# Mutating a minibinder against hydroxyacylglutathione hydrolase

The target is hydroxyacylglutathione hydrolase from Pseudomonadota.

Target sequence: MLDSLDKFAALPGNTRVCCTHEYTLSNLKFARAVEPGNADLVHYTQRCEQLRAQGTPTLPSSIAQEKRINPFLRTRLQPVAQAAHDFNGAAVEDEIAVFAAIRQWKNEFK

Starting binder sequence: SHVLFLFPTEADVRRAQRFFDRARHMSEAGAKRLLDYFVSQEPNPDIQELYRLIFEAIVAGDRVRIALNPN

Predicted structure:
């Protein structure tokens, strides 16, 4: 899983990312729980809410955008690593432990 | 340019990869007929839309990658 995400992160930043409605407000709500102070995430969530209210199916995303907002691509960064540590004690320098903590948190997230 | 398409299951990935591999070697009209068939067999409207976007990427000459959604 982490190795696959590293391969995605190596793509050019302007690579468009298309997926099903996976970035529903529920999925973005989880990201907001992990990184409440992430301004890029706050702005993207607001745009998605506006577009959904207008009936627009999704916002396009990109690798660059995902690197700014997706906690599974940000496990090396201090805000996400600290949140993982606070969740289950994962060592902040241990990328594998941080990723596993974020995955467990999402699985339990309602 | 590059486009990454993320699907919810491995079975979805395999089916989408088969569509892309076949469609990319067809004329636009042939690829459209193949698209219509794959969409007709797909019950999930969100996945139907991903197929349409893959078709558009083929027509535009974009570099396409299909993978499992890691989230």
């Amino acid at each position: 899983m982490l190795d696959s995400l590293d391969k995605f992160a190596a793509l050019p930043g302007n690579t468009r990312v298309c997926c099903t409605h996976e970035y529903t407000l529920s999925n973005l709500k989880f990201a907001r729980a992990v990184e409440p102070g992430n301004a890029d995430l706050v702005h993207y969530t607001q745009r998605c809410e506006q577009l959904r209210a207008q009936g627009t199916p999704t916002l396009p995303s990109s690798i660059a955008q995902e690197k700014r907002i997706n906690p599974f691509l940000r496990t090396r960064l201090q805000p996400v690593a600290q949140a993982a540590h606070d969740f289950n004690g994962a060592a902040v320098e241990d990328e594998i432990a941080v990723f596993a903590a974020i995955r467990q948190w999402k699985n339990e997230f309602k | 340019s590059h486009v990454l398409f993320l699907f919810p299951t491995e079975a979805d990935v395999r089916r989408a990869q088969r569509f892309f591999d076949r469609a990319r070697h067809m004329s636009e009209a042939g690829a459209k007929r193949l698209l219509d068939y794959f969409v007709s067999q797909e019950p999930n409207p969100d996945i139907q839309e991903l197929y349409r976007l893959i078709f558009e990427a083929i027509v535009a000459g974009d570099r396409v990658r299909i993978a499992l959604n890691p989230n």

Every structure and outcome here is a computed prediction, not an experimental measurement.

## The binder's strands and loops

With phenylalanine in place of Val3 and methionine in place of Leu4, the binder honestly looks like a step backward in predicted binding from the starting design, our reference. The binder's first strand still forms backbone hydrogen bonds with target Arg16 and Cys18, and Phe3 lies against Arg16 as valine does. However, binder positions 4, 6, 67 and 70 all lose contact with target Phe8, which may explain the decline.

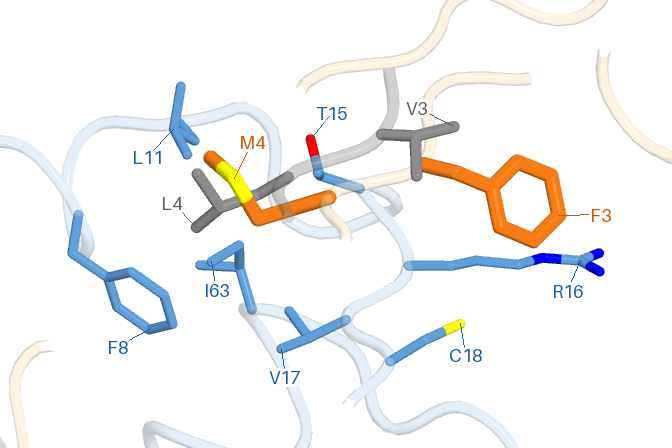
Methionine in place of Leu4 and phenylalanine in place of Val3 near target Phe8, Arg16 and Cys18, with old side chains gray, new ones orange and target residues blue. In every panel, a dashed line is a polar contact in that particular model; the text follows the consensus of the predictions, so the two can differ.

Introducing tyrosine in place of both Asp62 and Ala67 is predicted to lower binding sharply. In the reference, Asp62 grazes target Arg16 and Ala67, on the second strand, rests against target Phe8. The mutant cannot be placed reliably on the target, so crowding by either ring is only a guess.

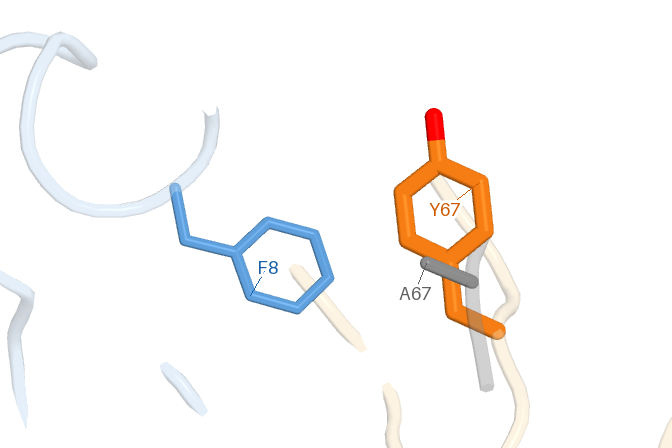
Tyrosine in place of Ala67, beside target Phe8.

The mutant with proline in place of Asn69, set against the reference, is a stronger predicted binder. In the binder's C-terminal loop, a marginal contact with target Cys19 gives way to proline sitting against target Tyr23. Proline stiffens loops and stacks well on aromatic rings, which may outweigh the loss of two contacts with target Phe8 and a hydrogen bond to target Arg103. This mutant becomes the reference.

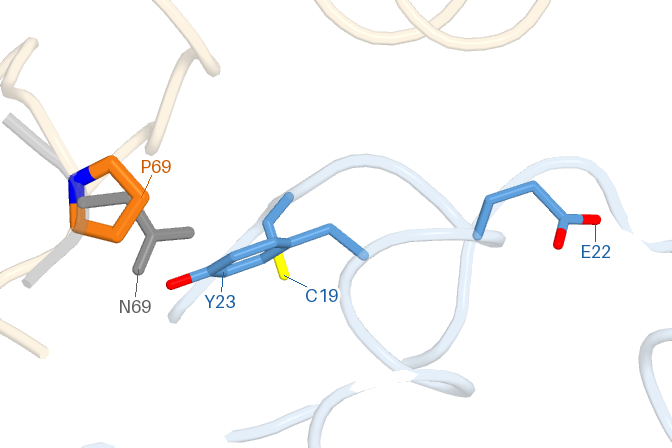
Proline in place of Asn69, with target Cys19, Glu22 and Tyr23.

Per the model, binding with asparagine in place of Asp62 moves neither up nor down. Both side chains only brush target Arg16, so the charge seems to matter little here. The reference keeps Asp62.

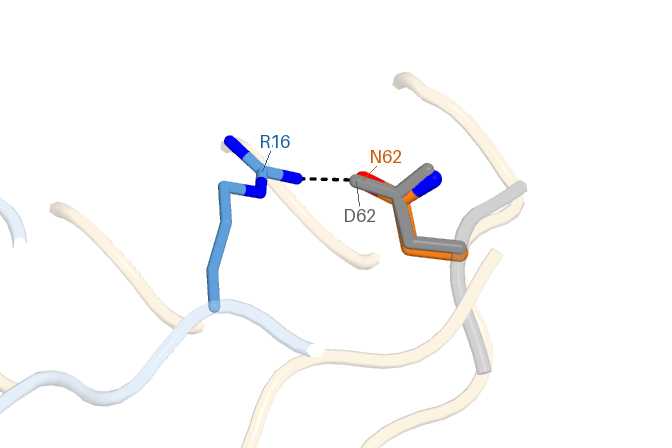
Asparagine in place of Asp62, near target Arg16.

## The strand pairing and the surface around target Phe8

The mutant with phenylalanine in place of Leu4 and tyrosine in place of Leu6 shows greatly reduced predicted binding. Phe4 adds target Leu11 and Thr15 to its contact with Phe8, and Tyr6 stays against target Val17. Yet binder His2, Leu53 and Pro70 each lose a contact, suggesting that the rings push the binder out of its seat.

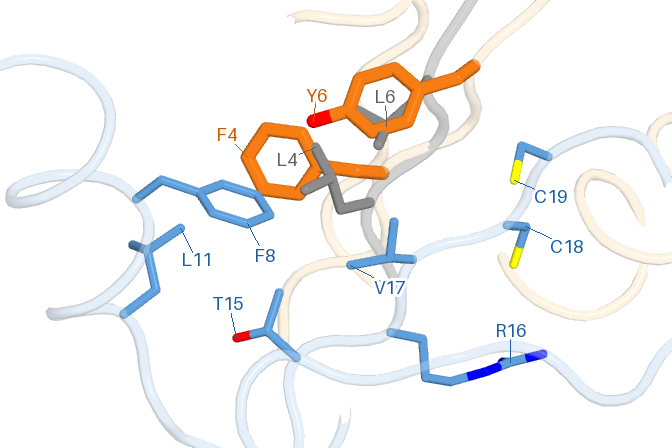
Phenylalanine in place of Leu4 and tyrosine in place of Leu6, with target Phe8, Leu11, Thr15 and Val17.

With isoleucine in place of both Val3 and Leu4, the prediction honestly looks like a wash. Ile3 still meets target Arg16, while Ile4 keeps target Phe8 and adds Val17. Side chains that branch next to the backbone suit strands, which may be why these are tolerated. The reference stands.

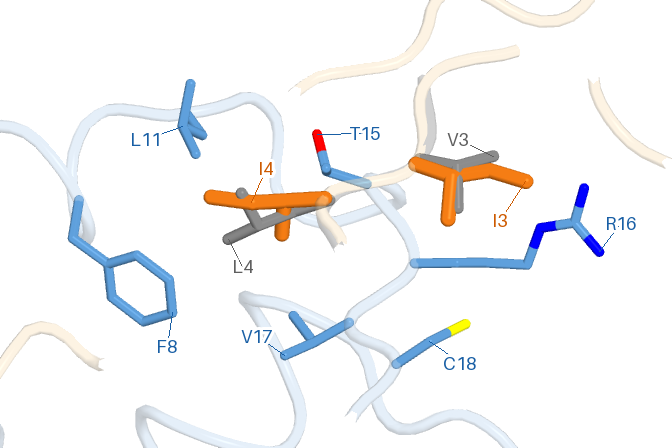
Isoleucine in place of Val3 and Leu4, with target Phe8, Arg16 and Val17.

Introducing phenylalanine in place of Leu4 on its own is expected to lower binding. The ring touches target Leu11 as well as Phe8, and binder Asp62 gains a salt bridge to target Arg16, though binder Leu53 leaves target Thr58. Extra contacts need not mean a better fit, and the ring may simply be too bulky.

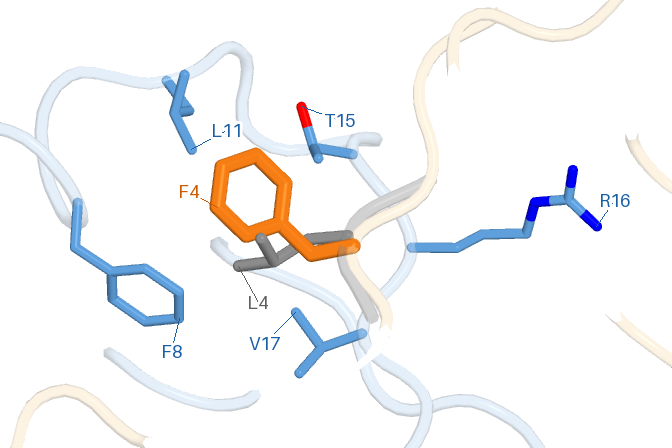
Phenylalanine in place of Leu4, with target Phe8, Leu11 and Val17.

The mutant with histidine in place of Asp46 and arginine in place of Pro70 is a weaker predicted binder than the reference. On the binder's third helix, His46 keeps target Thr20 but loses aspartate's contact and hydrogen bond with target His21. Arg70 finds no lasting partner, whereas proline lies against target Leu5 and Phe8. Either loss could be responsible.

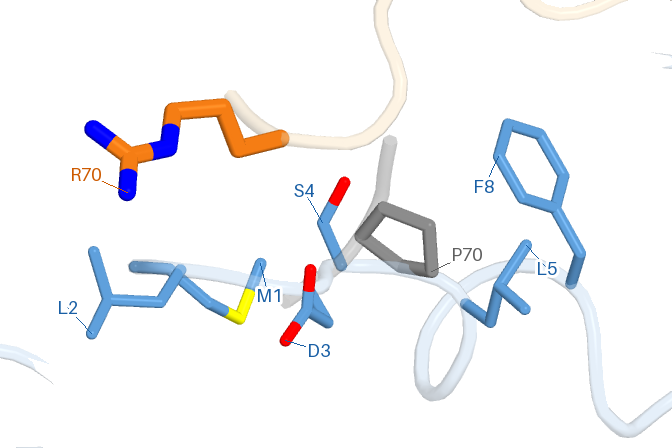
Arginine in place of Pro70, near target Ser4, Leu5 and Phe8.

Per the model, binding with aspartate in place of Phe5 moves steeply downward. Phe5 covers target Cys18 in the middle of the strand pairing, and the mutant has no dependable bound position. Burying a charge is costly and aspartate favors strands poorly, so both the interface and the binder's fold may suffer.

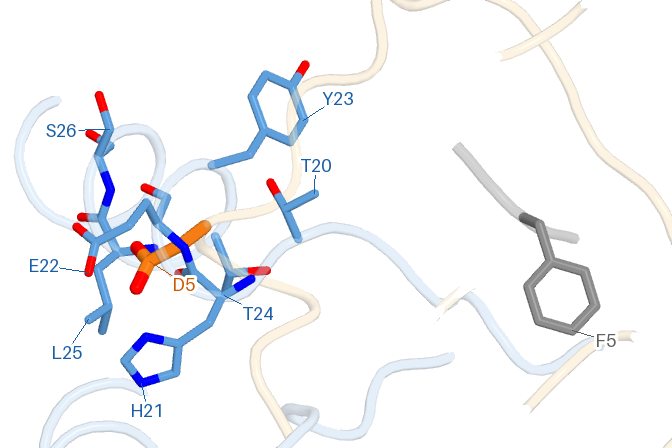
Aspartate in place of Phe5, overlaid on the reference's pose, with target Thr20 through Ser26.

## The binder's termini and third helix

The mutant with asparagine in place of His2 and valine in place of Asn71 shows improved predicted binding. Asn2 preserves histidine's contact with target Thr15 and its backbone bond to Arg16. Val71 gives up a hydrogen bond to target Tyr23 but gains one through the backbone with Arg103, and offers target Phe72 a nonpolar partner. Binder Asp62 also pairs with target Arg16. Neither mutation can be credited alone, and both enter the reference.

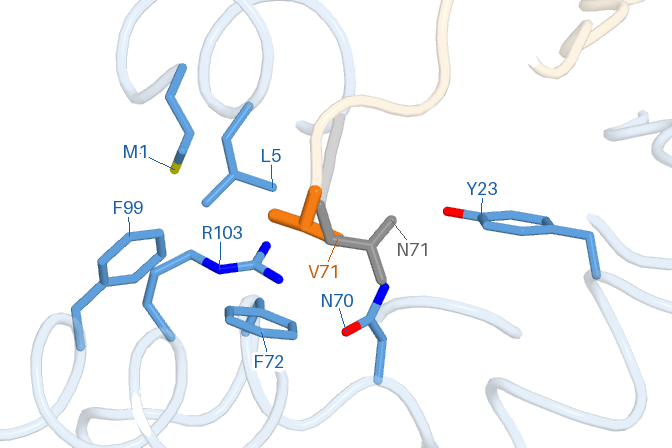
Valine in place of Asn71, with target Tyr23, Phe72 and Arg103.

With tryptophan in place of Phe5 and isoleucine in place of Glu49, the mutant honestly looks like a long step backward in predicted binding. The new residues keep the old partners, target Cys18 and Pro57 respectively. However, binder Asp46 loses its contact and a hydrogen bond with target His21, and binder Leu50 leaves Cys18. The larger ring may wedge the helix away, though Ile49 could also contribute.

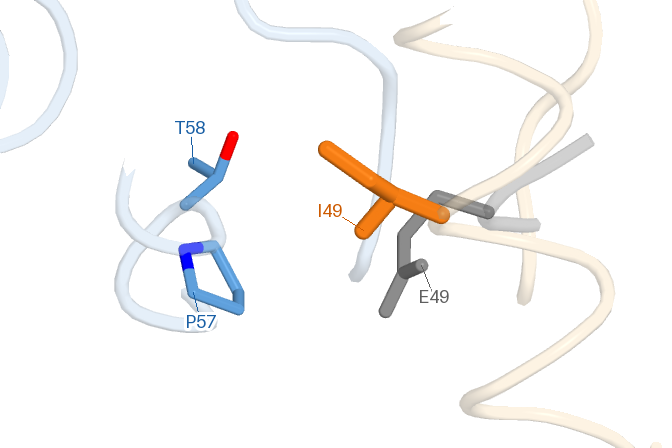
Isoleucine in place of Glu49, beside target Pro57 and Thr58.

Introducing asparagine in place of Pro69, a reversal of the earlier mutation, is predicted to lower binding greatly. Asn69 still touches target Tyr23 and even hydrogen-bonds to it, and binder Leu6 and Ala67 regain target Phe8, while binder Asp46 loses a bond to target His21. These contacts hardly explain so large a drop, which points toward the value of proline's rigidity.

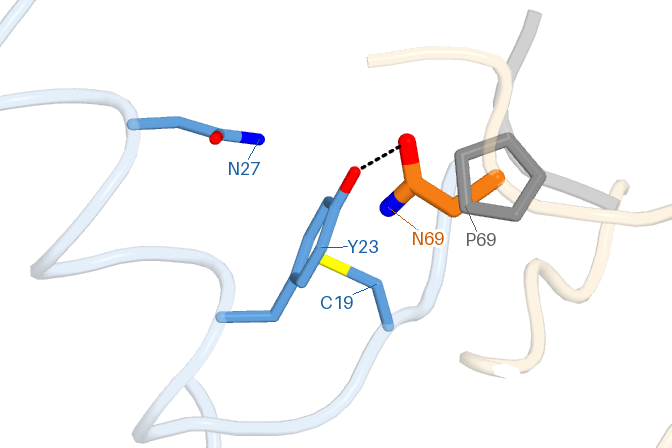
Asparagine in place of Pro69, with target Cys19, Tyr23 and Asn27.

The mutant with methionine in place of Leu6 and tyrosine in place of Leu50 is a far weaker predicted binder than the reference. Met6 trades target Val17 for Phe8 and Cys19. Tyr50 extends leucine's contacts with target Cys18 and Cys19 to Thr20 and hydrogen-bonds to the backbone of all three, while binder Asp46 and Leu53 each lose an interaction. The new bonds may come at the price of a strained fit, but the two mutations cannot be separated.

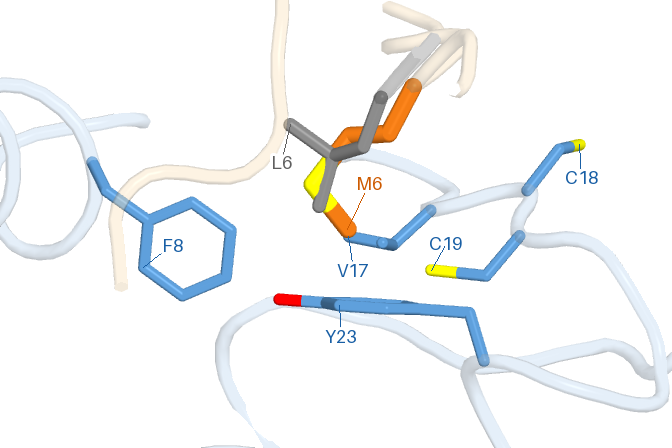
Methionine in place of Leu6, with target Phe8, Val17 and Cys19.

Per the model, binding with asparagine in place of Asp46 and phenylalanine in place of Pro70 moves downward. Asn46 exchanges aspartate's hydrogen bonds with target His21 for one with Glu22. Phe70 keeps target Leu5 and Phe8 and reaches Glu66 and Leu73, but leaves Ser4. The wider reach apparently cannot make up for what aspartate or proline provides.

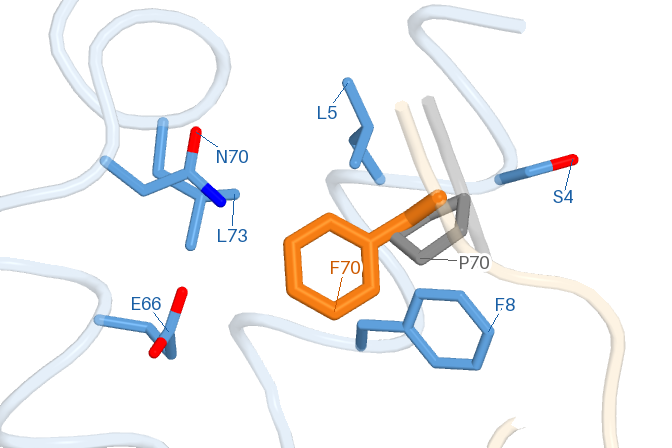
Phenylalanine in place of Pro70, with target Leu5, Phe8, Glu66 and Leu73.

The mutant with tyrosine in place of Ile47 shows essentially unchanged predicted binding. The ring turns a glancing contact with target Thr20 into a fuller one, but covering this small polar residue seems to earn little. The reference keeps Ile47.

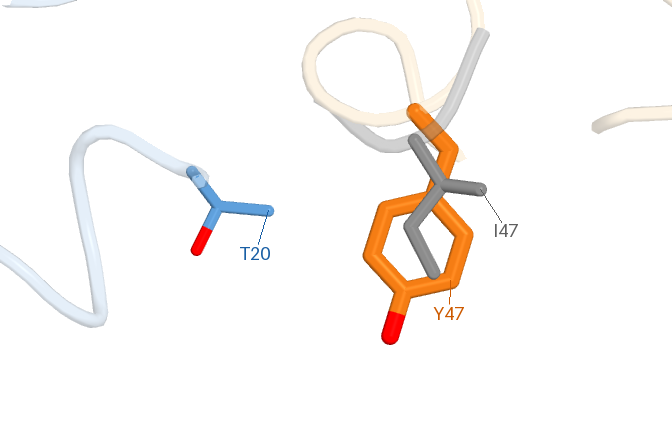
Tyrosine in place of Ile47, beside target Thr20.

With isoleucine in place of Leu6 and tryptophan in place of Val71, the predicted result honestly looks like a wash. Ile6 adds target Cys19 to Val17. Trp71 retains target Phe72 and Arg103, reaches Phe8 and hydrogen-bonds to Tyr23. Lost interactions at binder Asp46 and Leu53 may offset these gains, and neither mutation is kept.

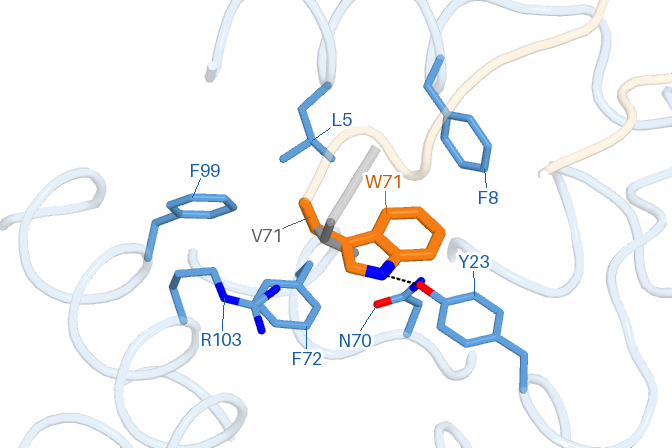
Tryptophan in place of Val71, with target Phe8, Tyr23, Phe72 and Arg103.

Introducing phenylalanine in place of Pro70 by itself is expected to lower binding. The ring keeps target Leu5 and Phe8 but loses Ser4, and binder Asp46 drops a hydrogen bond to target His21. Since every mutant lacking Pro70 fares worse, its compact, constrained ring probably matters beyond being nonpolar.

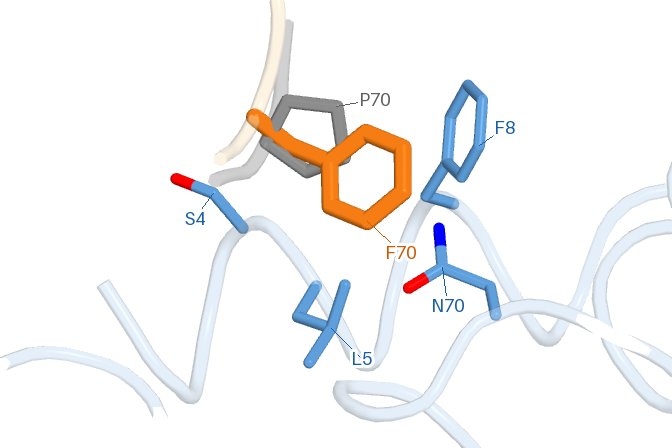
Phenylalanine in place of Pro70, with target Ser4, Leu5 and Phe8.

## The first strand and the residues beyond it

The mutant with valine in place of Leu4 and lysine in place of Thr9, set against the reference, is a stronger predicted binder. Val4 keeps the backbone pairing and touches target Leu11 and Val17 instead of Phe8. Loop position 9 has no persistent target contact with either residue. A compact, strand-favoring valine is a plausible cause, but lysine may contribute indirectly. Both pass into the reference.

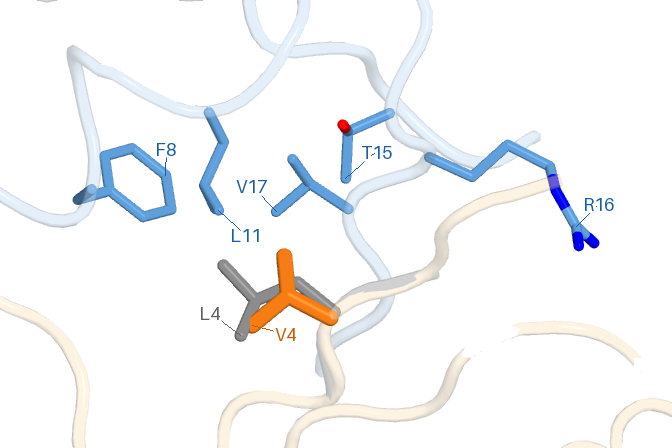
Valine in place of Leu4, with target Phe8, Leu11 and Val17.

Per the model, binding with lysine in place of Val13 moves upward. Neither residue, on the binder's first helix, makes lasting contact with the target. Elsewhere, binder Pro8 meets target Tyr23 and binder Leu50 reaches target Thr20, while binder Asp46 loses its bond to the backbone of target His21. The effect seems indirect, perhaps because lysine suits a helix better than valine does. The mutation is kept.

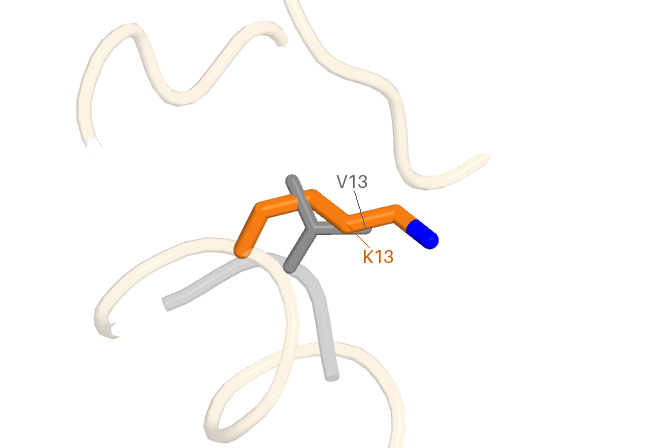
Lysine in place of Val13, with no target residue close enough to be drawn.

## What the target asks of a binder

The best design carries Asn2, Val4, Lys9, Lys13, Pro69 and Val71. It is predicted to bind far better than the starting design, through a confidently modelled interface.

Final binder sequence: SNVVFLFPKEADKRRAQRFFDRARHMSEAGAKRLLDYFVSQEPNPDIQELYRLIFEAIVAGDRVRIALPPV

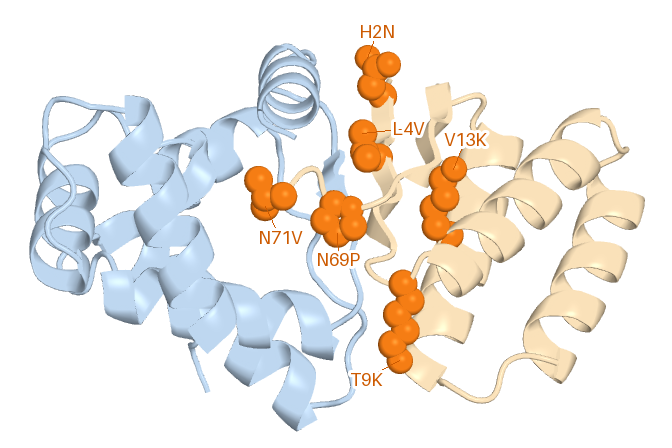
The final complex, with the target pale blue, the binder pale orange and side chains that differ from the start as orange spheres.

The predictions favor a binder strand whose positions 2, 4 and 6 hydrogen-bond through the backbone to target Arg16 and Cys18. They favor a compact aliphatic residue such as valine at position 4, phenylalanine at 5 over target Cys18, and leucine or perhaps isoleucine at 6 against target Val17. Mutants with an aromatic ring at 4 or 6, or with aspartate or tryptophan at 5, all fare worse, though some carry a second mutation.

In the binder's C-terminal loop, the predictions favor proline at 69 against target Tyr23 and proline at 70 against target Leu5 and Phe8. Asparagine at 69 and large side chains at 70 are best avoided. A nonpolar residue at 71 appears to suit target Phe72, with the binder's backbone bonding to target Arg103.

On the third helix, the favored design retains Leu50 over target Cys18 through Thr20, and Asp46, which lies against target Thr20 and His21 and forms a salt bridge with Arg52. Both are replaced only in double mutants, so their importance is less certain. Away from the interface, the predictions favor lysine at 13 and possibly at 9. Throughout, they tend to reward compact side chains and a constrained loop over bulk that merely adds contacts.